Scientist: The target is a bacterial ApeI dehydratase-like domain-containing protein, possibly just one domain of it, and the binder is a 76-residue minibinder.

Target sequence: MIKHPKLLASEISADKSECILEIYIPKEIIFFLGHFADTPILPGVVQVDWAIYFSEKLMDINKNNIRDIPQVKFTQVIFPDTQLFLSLKRENNKIRFRYFDEINIYSLGIFKI

Starting binder: QSWAEVEARIRELARALGHDPDEVLEPYFVMSAFPNPAAGYQVEPSARREGDTVILRAVVRRGDRVITMTQEIPRR

Predicted complex (target, then binder):
Amino acid sequence: MIKHPKLLASEISADKSECILEIYIPKEIIFFLGHFADTPILPGVVQVDWAIYFSEKLMDINKNNIRDIPQVKFTQVIFPDTQLFLSLKRENNKIRFRYFDEINIYSLGIFKI
Amino acid sequence: QSWAEVEARIRELARALGHDPDEVLEPYFVMSAFPNPAAGYQVEPSARREGDTVILRAVVRRGDRVITMTQEIPRR
Repeated sequence: MIKHPKLLASEISADKSECILEIYIPKEIIFFLGHFADTPILPGVVQVDWAIYFSEKLMDINKNNIRDIPQVKFTQVIFPDTQLFLSLKRENNKIRFRYFDEINIYSLGIFKI
Repeated sequence: QSWAEVEARIRELARALGHDPDEVLEPYFVMSAFPNPAAGYQVEPSARREGDTVILRAVVRRGDRVITMTQEIPRR
């Protein structure tokens, strides 16, 4: 069962406050199942959860300190088999995330750490 | 759950809140169109109007974790 995107590349700043990831989202990701049967799209909650996951994994963020106050904006749906970037930037007690490619912004938001 | 069923609900909510459904459909859809329970998420979407702004919220539970996502959509 596949629950995370494939990490194709990463650039992490020396102080780990900034991170840019190139990811690929395979159609086999379980979160597409039933969401929706006729039009699979990546759920917004999964996008936020992945941003938290990578911030813990790559940026020395304690996942247990993250509370449920994301400020989010979803601007374009993300379909299966999409290759895109996820940027994470720490600003004091917040992480800004942004999913994008060369021409599109898919989503962005802020969570407190 | 089908796209058409979710879309019909979202259009009805958008009209009740005084928004053009076609301009807000994609954000509503991403936030309220939620994964099957077998994926381990339980999601409770809601929308309300505050003046000229629609507030979309989704309360999401996965295990012991609760995440509240909020998006503000100003009226055009």

What is the site like?

Colleague: It spans a target loop carrying H35 and F36, a hydrophobic patch around V45 with D49 beside it, and a strand running from Q71 to F74. All structures and binding outcomes here are predictions, with no measured affinities behind them. Each mutant is built on, and compared with, the best binder so far, called the template.

Scientist: What happens with V to A at position 30, M to F at 31 and I to T at 67?

Colleague: The predicted effect is negative. Binder V30 and M31 lie against target F74, and V30 also reaches target V77. The mutant cannot be placed reliably, so disrupted hydrophobic packing is only a plausible explanation.

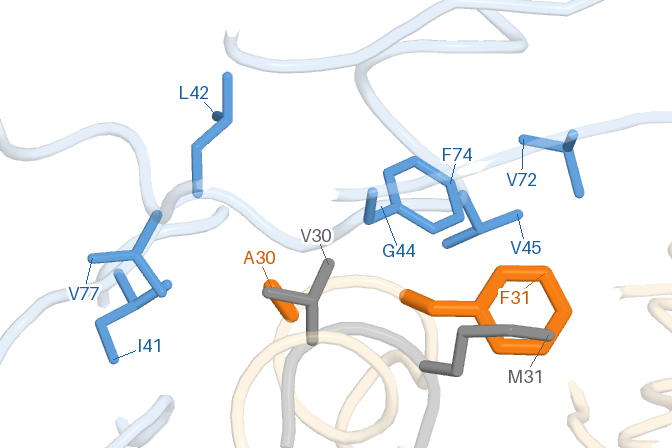
V to A at position 30 and M to F at 31 near target F74 and V77, with old side chains gray, new ones orange and target residues blue. Throughout, dashed lines are the polar contacts of just the one model drawn; only those that persist from model to model count as bonds in the text.

Scientist: And F to T at position 29 with V to M at 66?

Colleague: The pair is predicted to destabilize the complex. Binder F29 rests against target F36 and I41, while binder V66 has no regular partner. No dependable pose emerges, but threonine may be too small and polar for that surface.

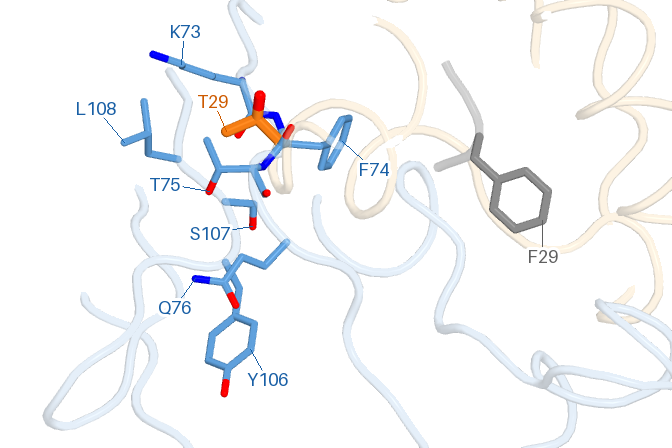
F to T at position 29, overlaid on the earlier pose, with target K73, F74 and Y106.

Scientist: How about E to G at position 26 and A to V at 33?

Colleague: The predicted effect is about neutral, and the template stays. Glycine gives up packing and a hydrogen bond with target V77. Valine merely brushes target H35 and V45, where alanine bonded to H35 and touched F36. The contacts don't explain why these losses cost so little.

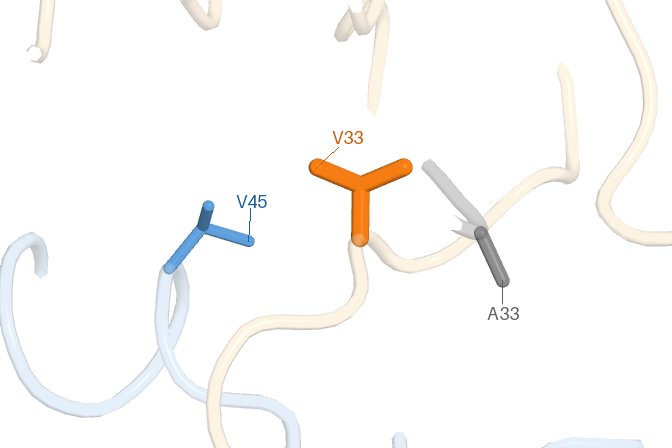
A to V at position 33 near target V45, with the old binder overlaid on the new pose.

Scientist: What of W to F at position 3, A to T at 33 and F to P at 34?

Colleague: The predicted effect is positive, making this the template. Binder F3 keeps only target F36 among tryptophan's partners. Binder T33 and P34 lean on target H35 and F36 respectively, replacing backbone hydrogen bonds to H35, and binder N36 bonds to the backbone of target I30. Proline may stiffen the loop, though no replacement is tested alone.

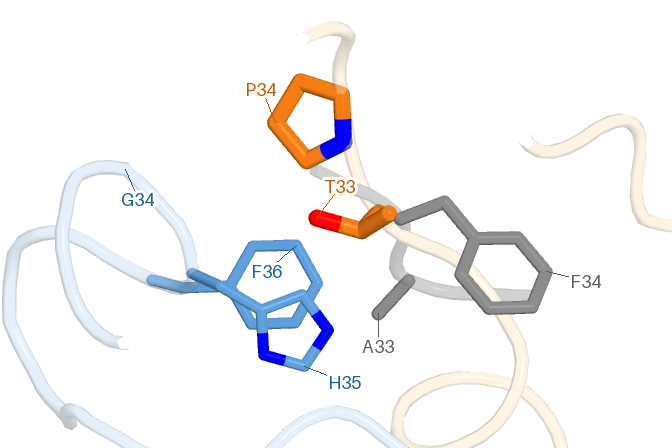
F to P at position 34 and A to T at 33 beside target G34, H35 and F36, with the old binder overlaid.

Scientist: Then P to T at position 34, Y to I at 41, I to E at 67 and T to R at 68?

Colleague: These are predicted to destabilize the complex strongly. In the template, P34 meets target F36, Y41 covers target F31, V45 and V46, and I67 and T68 engage target I69. The mutant has no trustworthy pose, perhaps because several nonpolar contacts are disturbed at once.

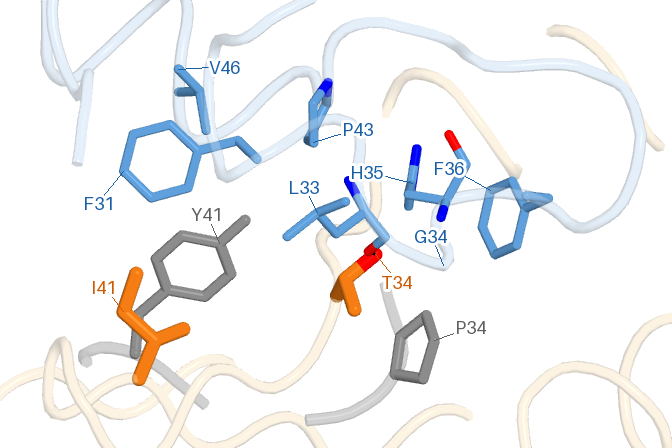
Y to I at position 41 and P to T at 34, with target F31, F36 and V46.

Scientist: What about S to L at position 32, T to V at 33, I to E at 67 and M to E at 69?

Colleague: The predicted effect is strongly negative, and the binder's placement is uncertain. Template S32 and T33 contact target H35, I67 touches target I69, and M69 nestles among target G44, V45, V48 and F74. Burying carboxylates in that greasy patch is probably costly.

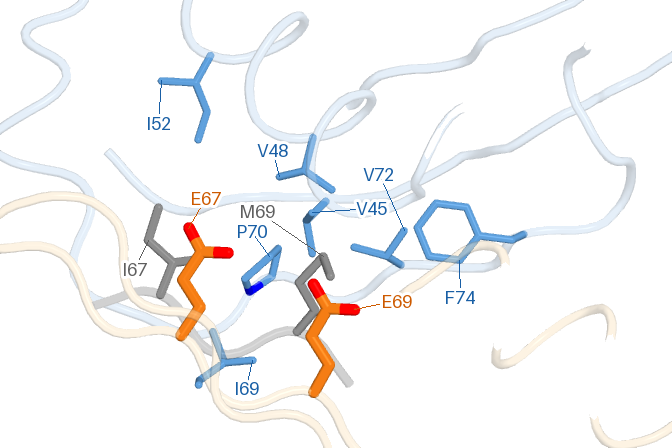
M to E at position 69 and I to E at 67, among target V45, V48, I69 and F74.

Scientist: And Y to F at position 41, I to L at 67 and M to L at 69?

Colleague: Together they are predicted to destabilize the complex. Binder F41 keeps the ring's contacts but offers neighbouring target D49 no hydroxyl. Binder L67 moves from target I69 to I52, I66 and R67, while binder L69 loses target G44 and F74. Shape may matter here as well as hydrophobicity.

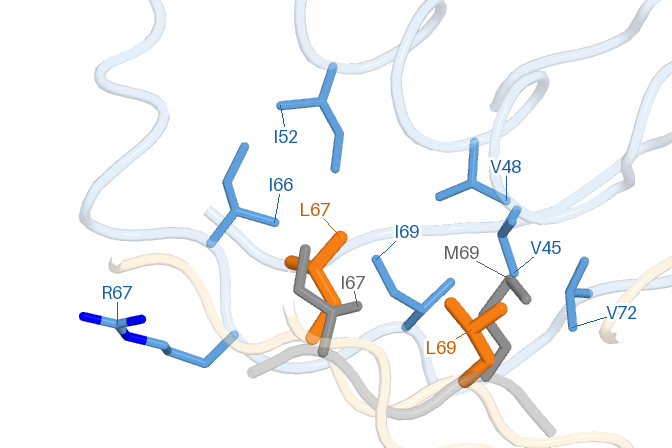
M to L at position 69 and I to L at 67, with target V45, V48, I52 and I69.

Scientist: How does the binder fare with F to M at position 3, Y to F at 41 and M to V at 69?

Colleague: A large negative effect is predicted, with no reliable pose. The old residues cover target F36, F31 and the V45 patch. Short, branched valine may be unable to bridge target V45 and F74 as methionine does, though the other replacements could share the blame.

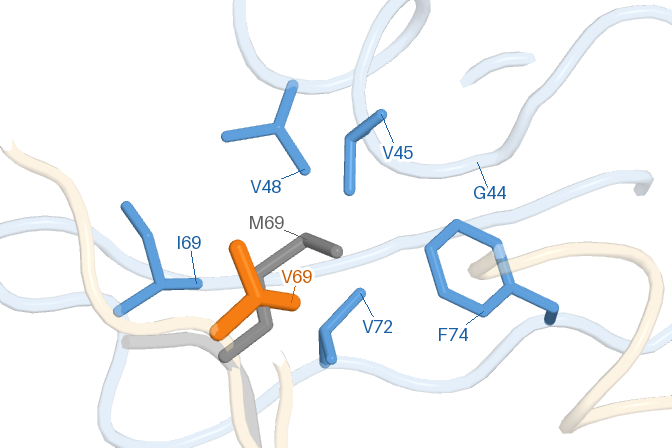
M to V at position 69 near target V45, V48 and F74.

Scientist: What follows from F to W at position 3, T to A at 33, P to F at 34 and I to T at 67?

Colleague: This mutant is predicted to destabilize the complex greatly, and its position on the target is unresolved. It undoes the adopted replacements facing target H35 and F36, and puts a polar residue where isoleucine touched target I69. Both changes may contribute.

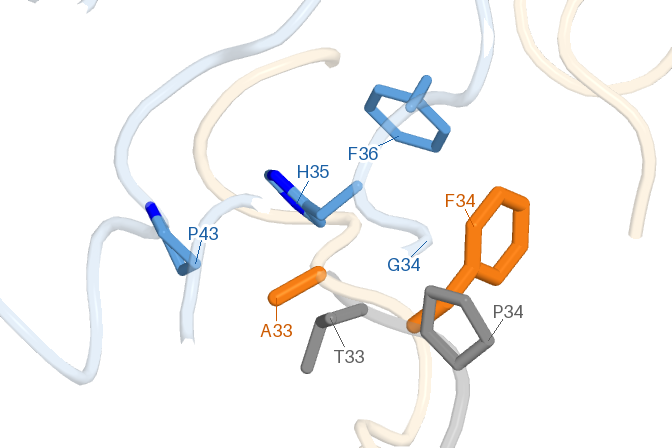
P to F at position 34 and T to A at 33, beside target H35, F36 and P43.

Scientist: And F to G at position 3, E to L at 26, Y to F at 41 and T to G at 70?

Colleague: Their predicted effect is strongly negative. Binder G3 lets go of target F36, although binder L26 extends from target V77 to T75 and Q76. Binder F41 retains its packing, and binder G70 still pairs with the backbone of target V72. The glycines may also loosen the helix and strand they occupy.

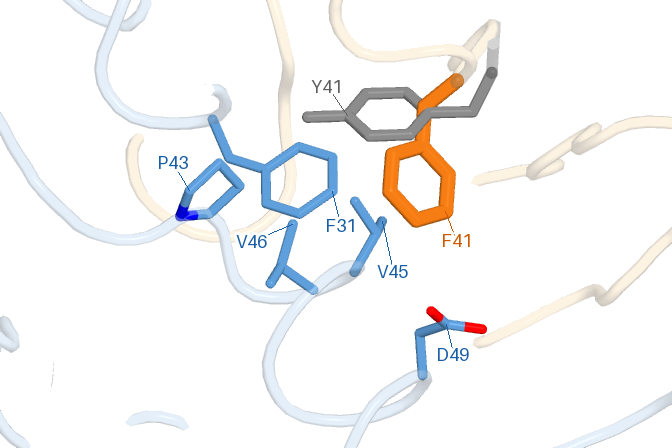
Y to F at position 41, with target F31, V45, V46 and D49.

Scientist: What about F to Y at position 3 with V to F at 60?

Colleague: The predicted effect is negative. Binder Y3 loses target F36. Binder F60 still touches target V45, but binder Y41 loses target F31 and V46, suggesting that the bulkier residue crowds it.

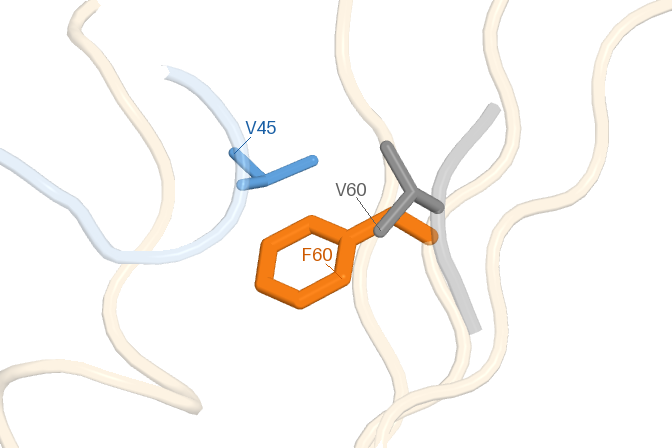
V to F at position 60 beside target V45.

Scientist: Then E to Q at position 26, T to A at 33, A to E at 38 and V to A at 60?

Colleague: This set is predicted to stabilize the complex and becomes the template. The contacts don't show why. Binder Q26 and A60 keep target V77 and V45 respectively, while binder A33 now only grazes target H35. Binder E38, like alanine, skims target M1, K3 and I30, so attraction to the lysine is just a possibility.

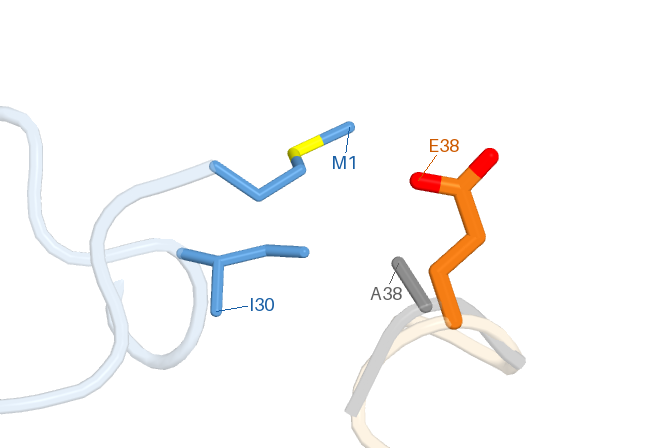
A to E at position 38 near target M1 and I30.

Scientist: How about A to L at position 33, P to E at 35 and M to I at 69?

Colleague: They are predicted to destabilize the complex severely. Binder L33 settles against target H35 and P43, but binder E35 loses proline's faint contact with target G34. Binder I69 trades target G44 for target I69 and V72. That hardly explains so large a drop; lost loop rigidity or awkward branching might.

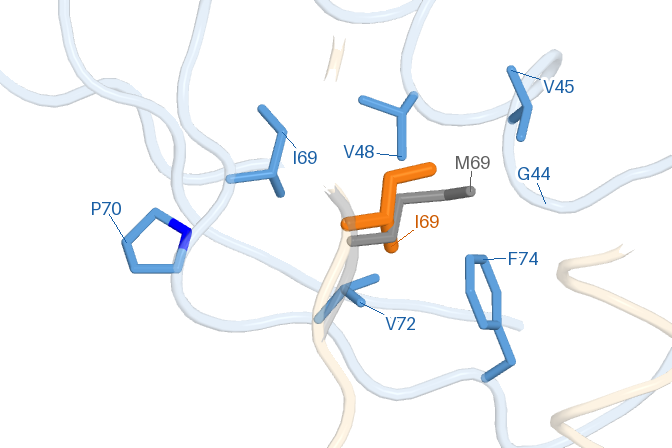
M to I at position 69 among target G44, V45, V72 and F74.

Scientist: And P to I at position 34, A to Y at 39, R to A at 62 and Q to E at 71?

Colleague: Here the predicted effect is negative. Binder I34 meets target G34 in place of proline's light contacts, and binder Y39 adds target V46. However, binder A62 loses the salt bridge to target D49, and binder E71 loses the hydrogen bond to target F74. Backbone pairing with target V72 also weakens. These polar losses probably outweigh the gains.

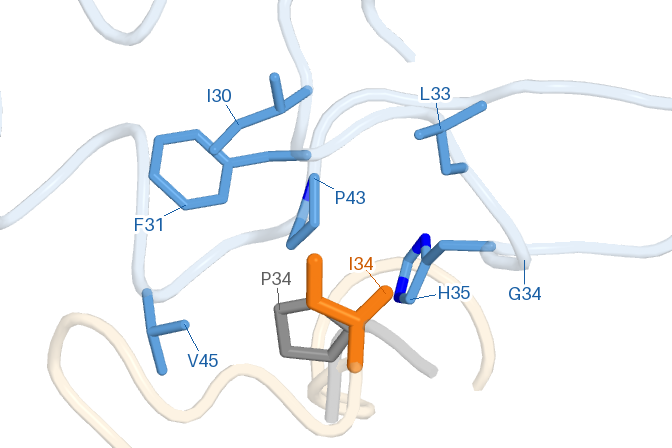
P to I at position 34, with target F31, G34, H35 and P43.

Scientist: What do T to V at position 70 and Q to Y at 71 do?

Colleague: They are predicted to stabilize the complex, and both enter the template. Binder V70 pairs its backbone with target V72 and F74, rather than P70 and V72, and touches target K73. Where glutamine met target K73 and F74, binder Y71 lies along target F74, T75 and Q76, hydrogen bonding to the backbone of T75 and Q76. Both new residues suit strands and may secure the pairing farther along this edge. Binder E38 also gains a salt bridge to target K3.

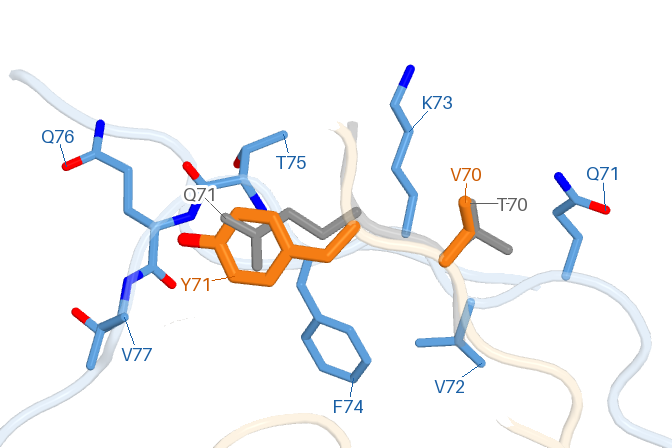
Q to Y at position 71 and T to V at 70 along target V72 to Q76, with the old binder overlaid.

Scientist: What about N to G at position 36 with Y to Q at 71?

Colleague: The predicted effect is negative, and the pose shifts. Binder Q71 contacts target V72, K73 and F74, giving up T75 and Q76. Binder position 36 makes only glancing contact either way, so losing tyrosine seems the likelier cause.

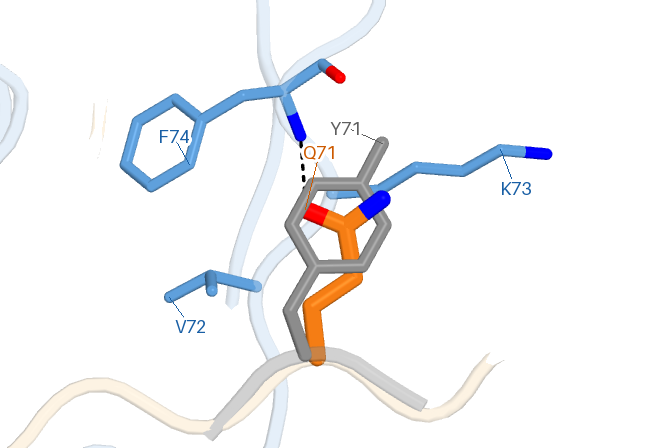
Y to Q at position 71 beside target V72, K73 and F74, with the old binder overlaid.

Scientist: And R to E at position 9 with Y to Q at 71?

Colleague: That pair is predicted to destabilize the complex strongly. Binder Q71 scarcely reaches target K73 and F74, again suggesting tyrosine's value. Binder position 9 has no lasting target contact before or after, so any cost of reversing its charge is probably indirect.

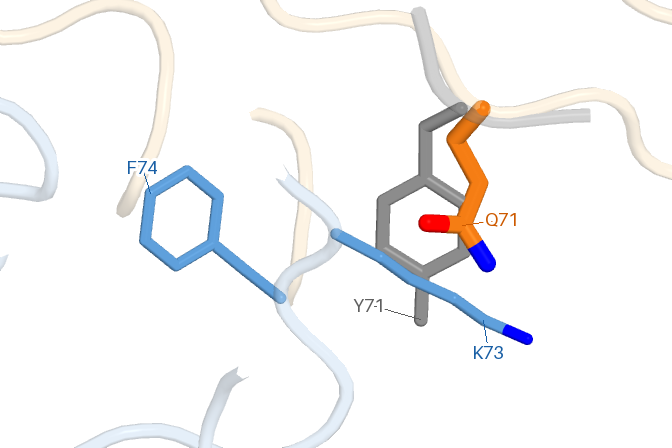
Y to Q at position 71 near target K73 and F74, with the old binder overlaid.

Scientist: What of N to G at position 36, V to L at 54 and V to T at 70?

Colleague: A negative effect is predicted. Binder G36 loses faint contacts with target I30 and F31, and binder position 54 stays out of the interface. Binder T70 keeps its backbone bond to target V72 but loses target K73 and F74, which suggests valine supports the strand pairing better.

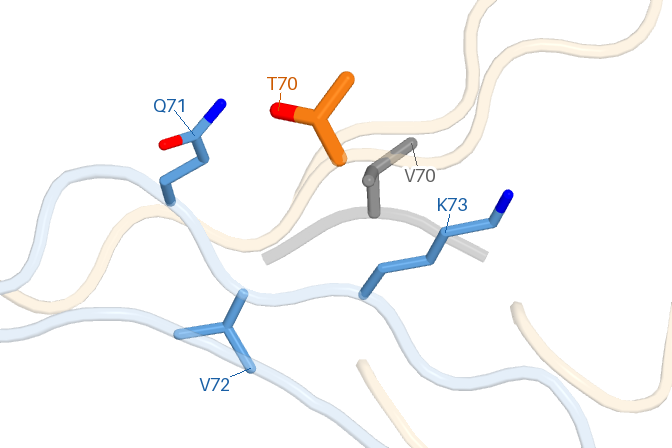
V to T at position 70, with target Q71, V72 and K73.

Scientist: And F to L at position 29 with T to R at 68?

Colleague: The predicted effect is strongly positive, and the mutant becomes the template. Binder L29 preserves phenylalanine's contacts with target H35, F36 and I41, while binder F3 and V6 gain packing on that loop, perhaps because leucine leaves more room. Binder R68 keeps the backbone bonds to target I69 and V72 and adds a salt bridge to target D68. Neither replacement is isolated, and the same arginine appears in an earlier losing mutant, so context probably matters.

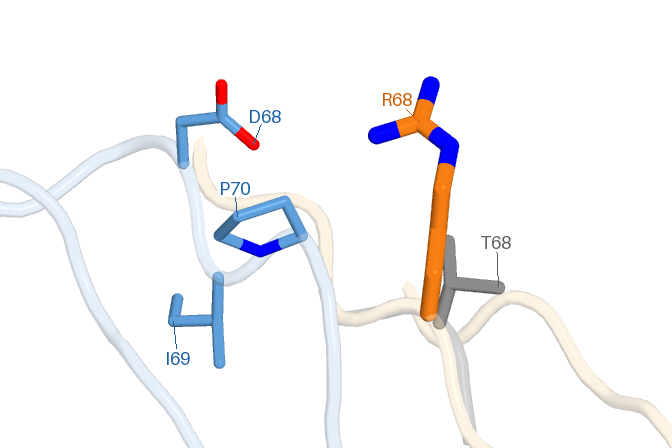
T to R at position 68 beside target D68, I69 and P70.

Scientist: Which design is best overall?

Colleague: That one, with a confidently modelled interface and much better predicted binding than the start. It carries forward F3, Q26, L29, P34, E38, A60, R68, V70 and Y71.

Final binder: QSFAEVEARIRELARALGHDPDEVLQPYLVMSAPPNPEAGYQVEPSARREGDTVILRAVARRGDRVIRMVYEIPRR

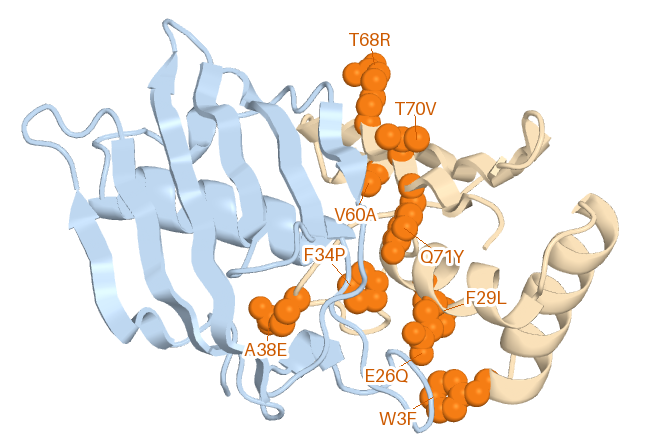
The whole final complex, with the target pale blue, the binder pale orange and side chains that differ from the start as orange spheres.

Scientist: So what does this target want from a binder?

Colleague: The predictions favor a binder strand, positions 66 to 71, paired with the target's backbone. Along it they favor I67 and flexible M69 against the target's V45 patch, arginine at 68 opposite target D68, valine at 70, and tyrosine at 71 reaching target F74 to Q76.

Around target F36 they favor nonpolar binder residues, namely F3, V6 and L29, with binder V30 covering target F74 and V77 and prolines at 34 and 35 in the adjoining loop. Polar partners complete the interface: binder Y41, R62 and R65 meet target D49, and binder E38 meets target K3.

Since replacements come in groups, individual preferences remain inferences. Still, the predictions disfavor mutants with polar or charged residues at binder positions 29, 67 or 69, glycine at 3 and 70, a bulky ring at 60, or the loss of Y41, R62, M69 or Y71.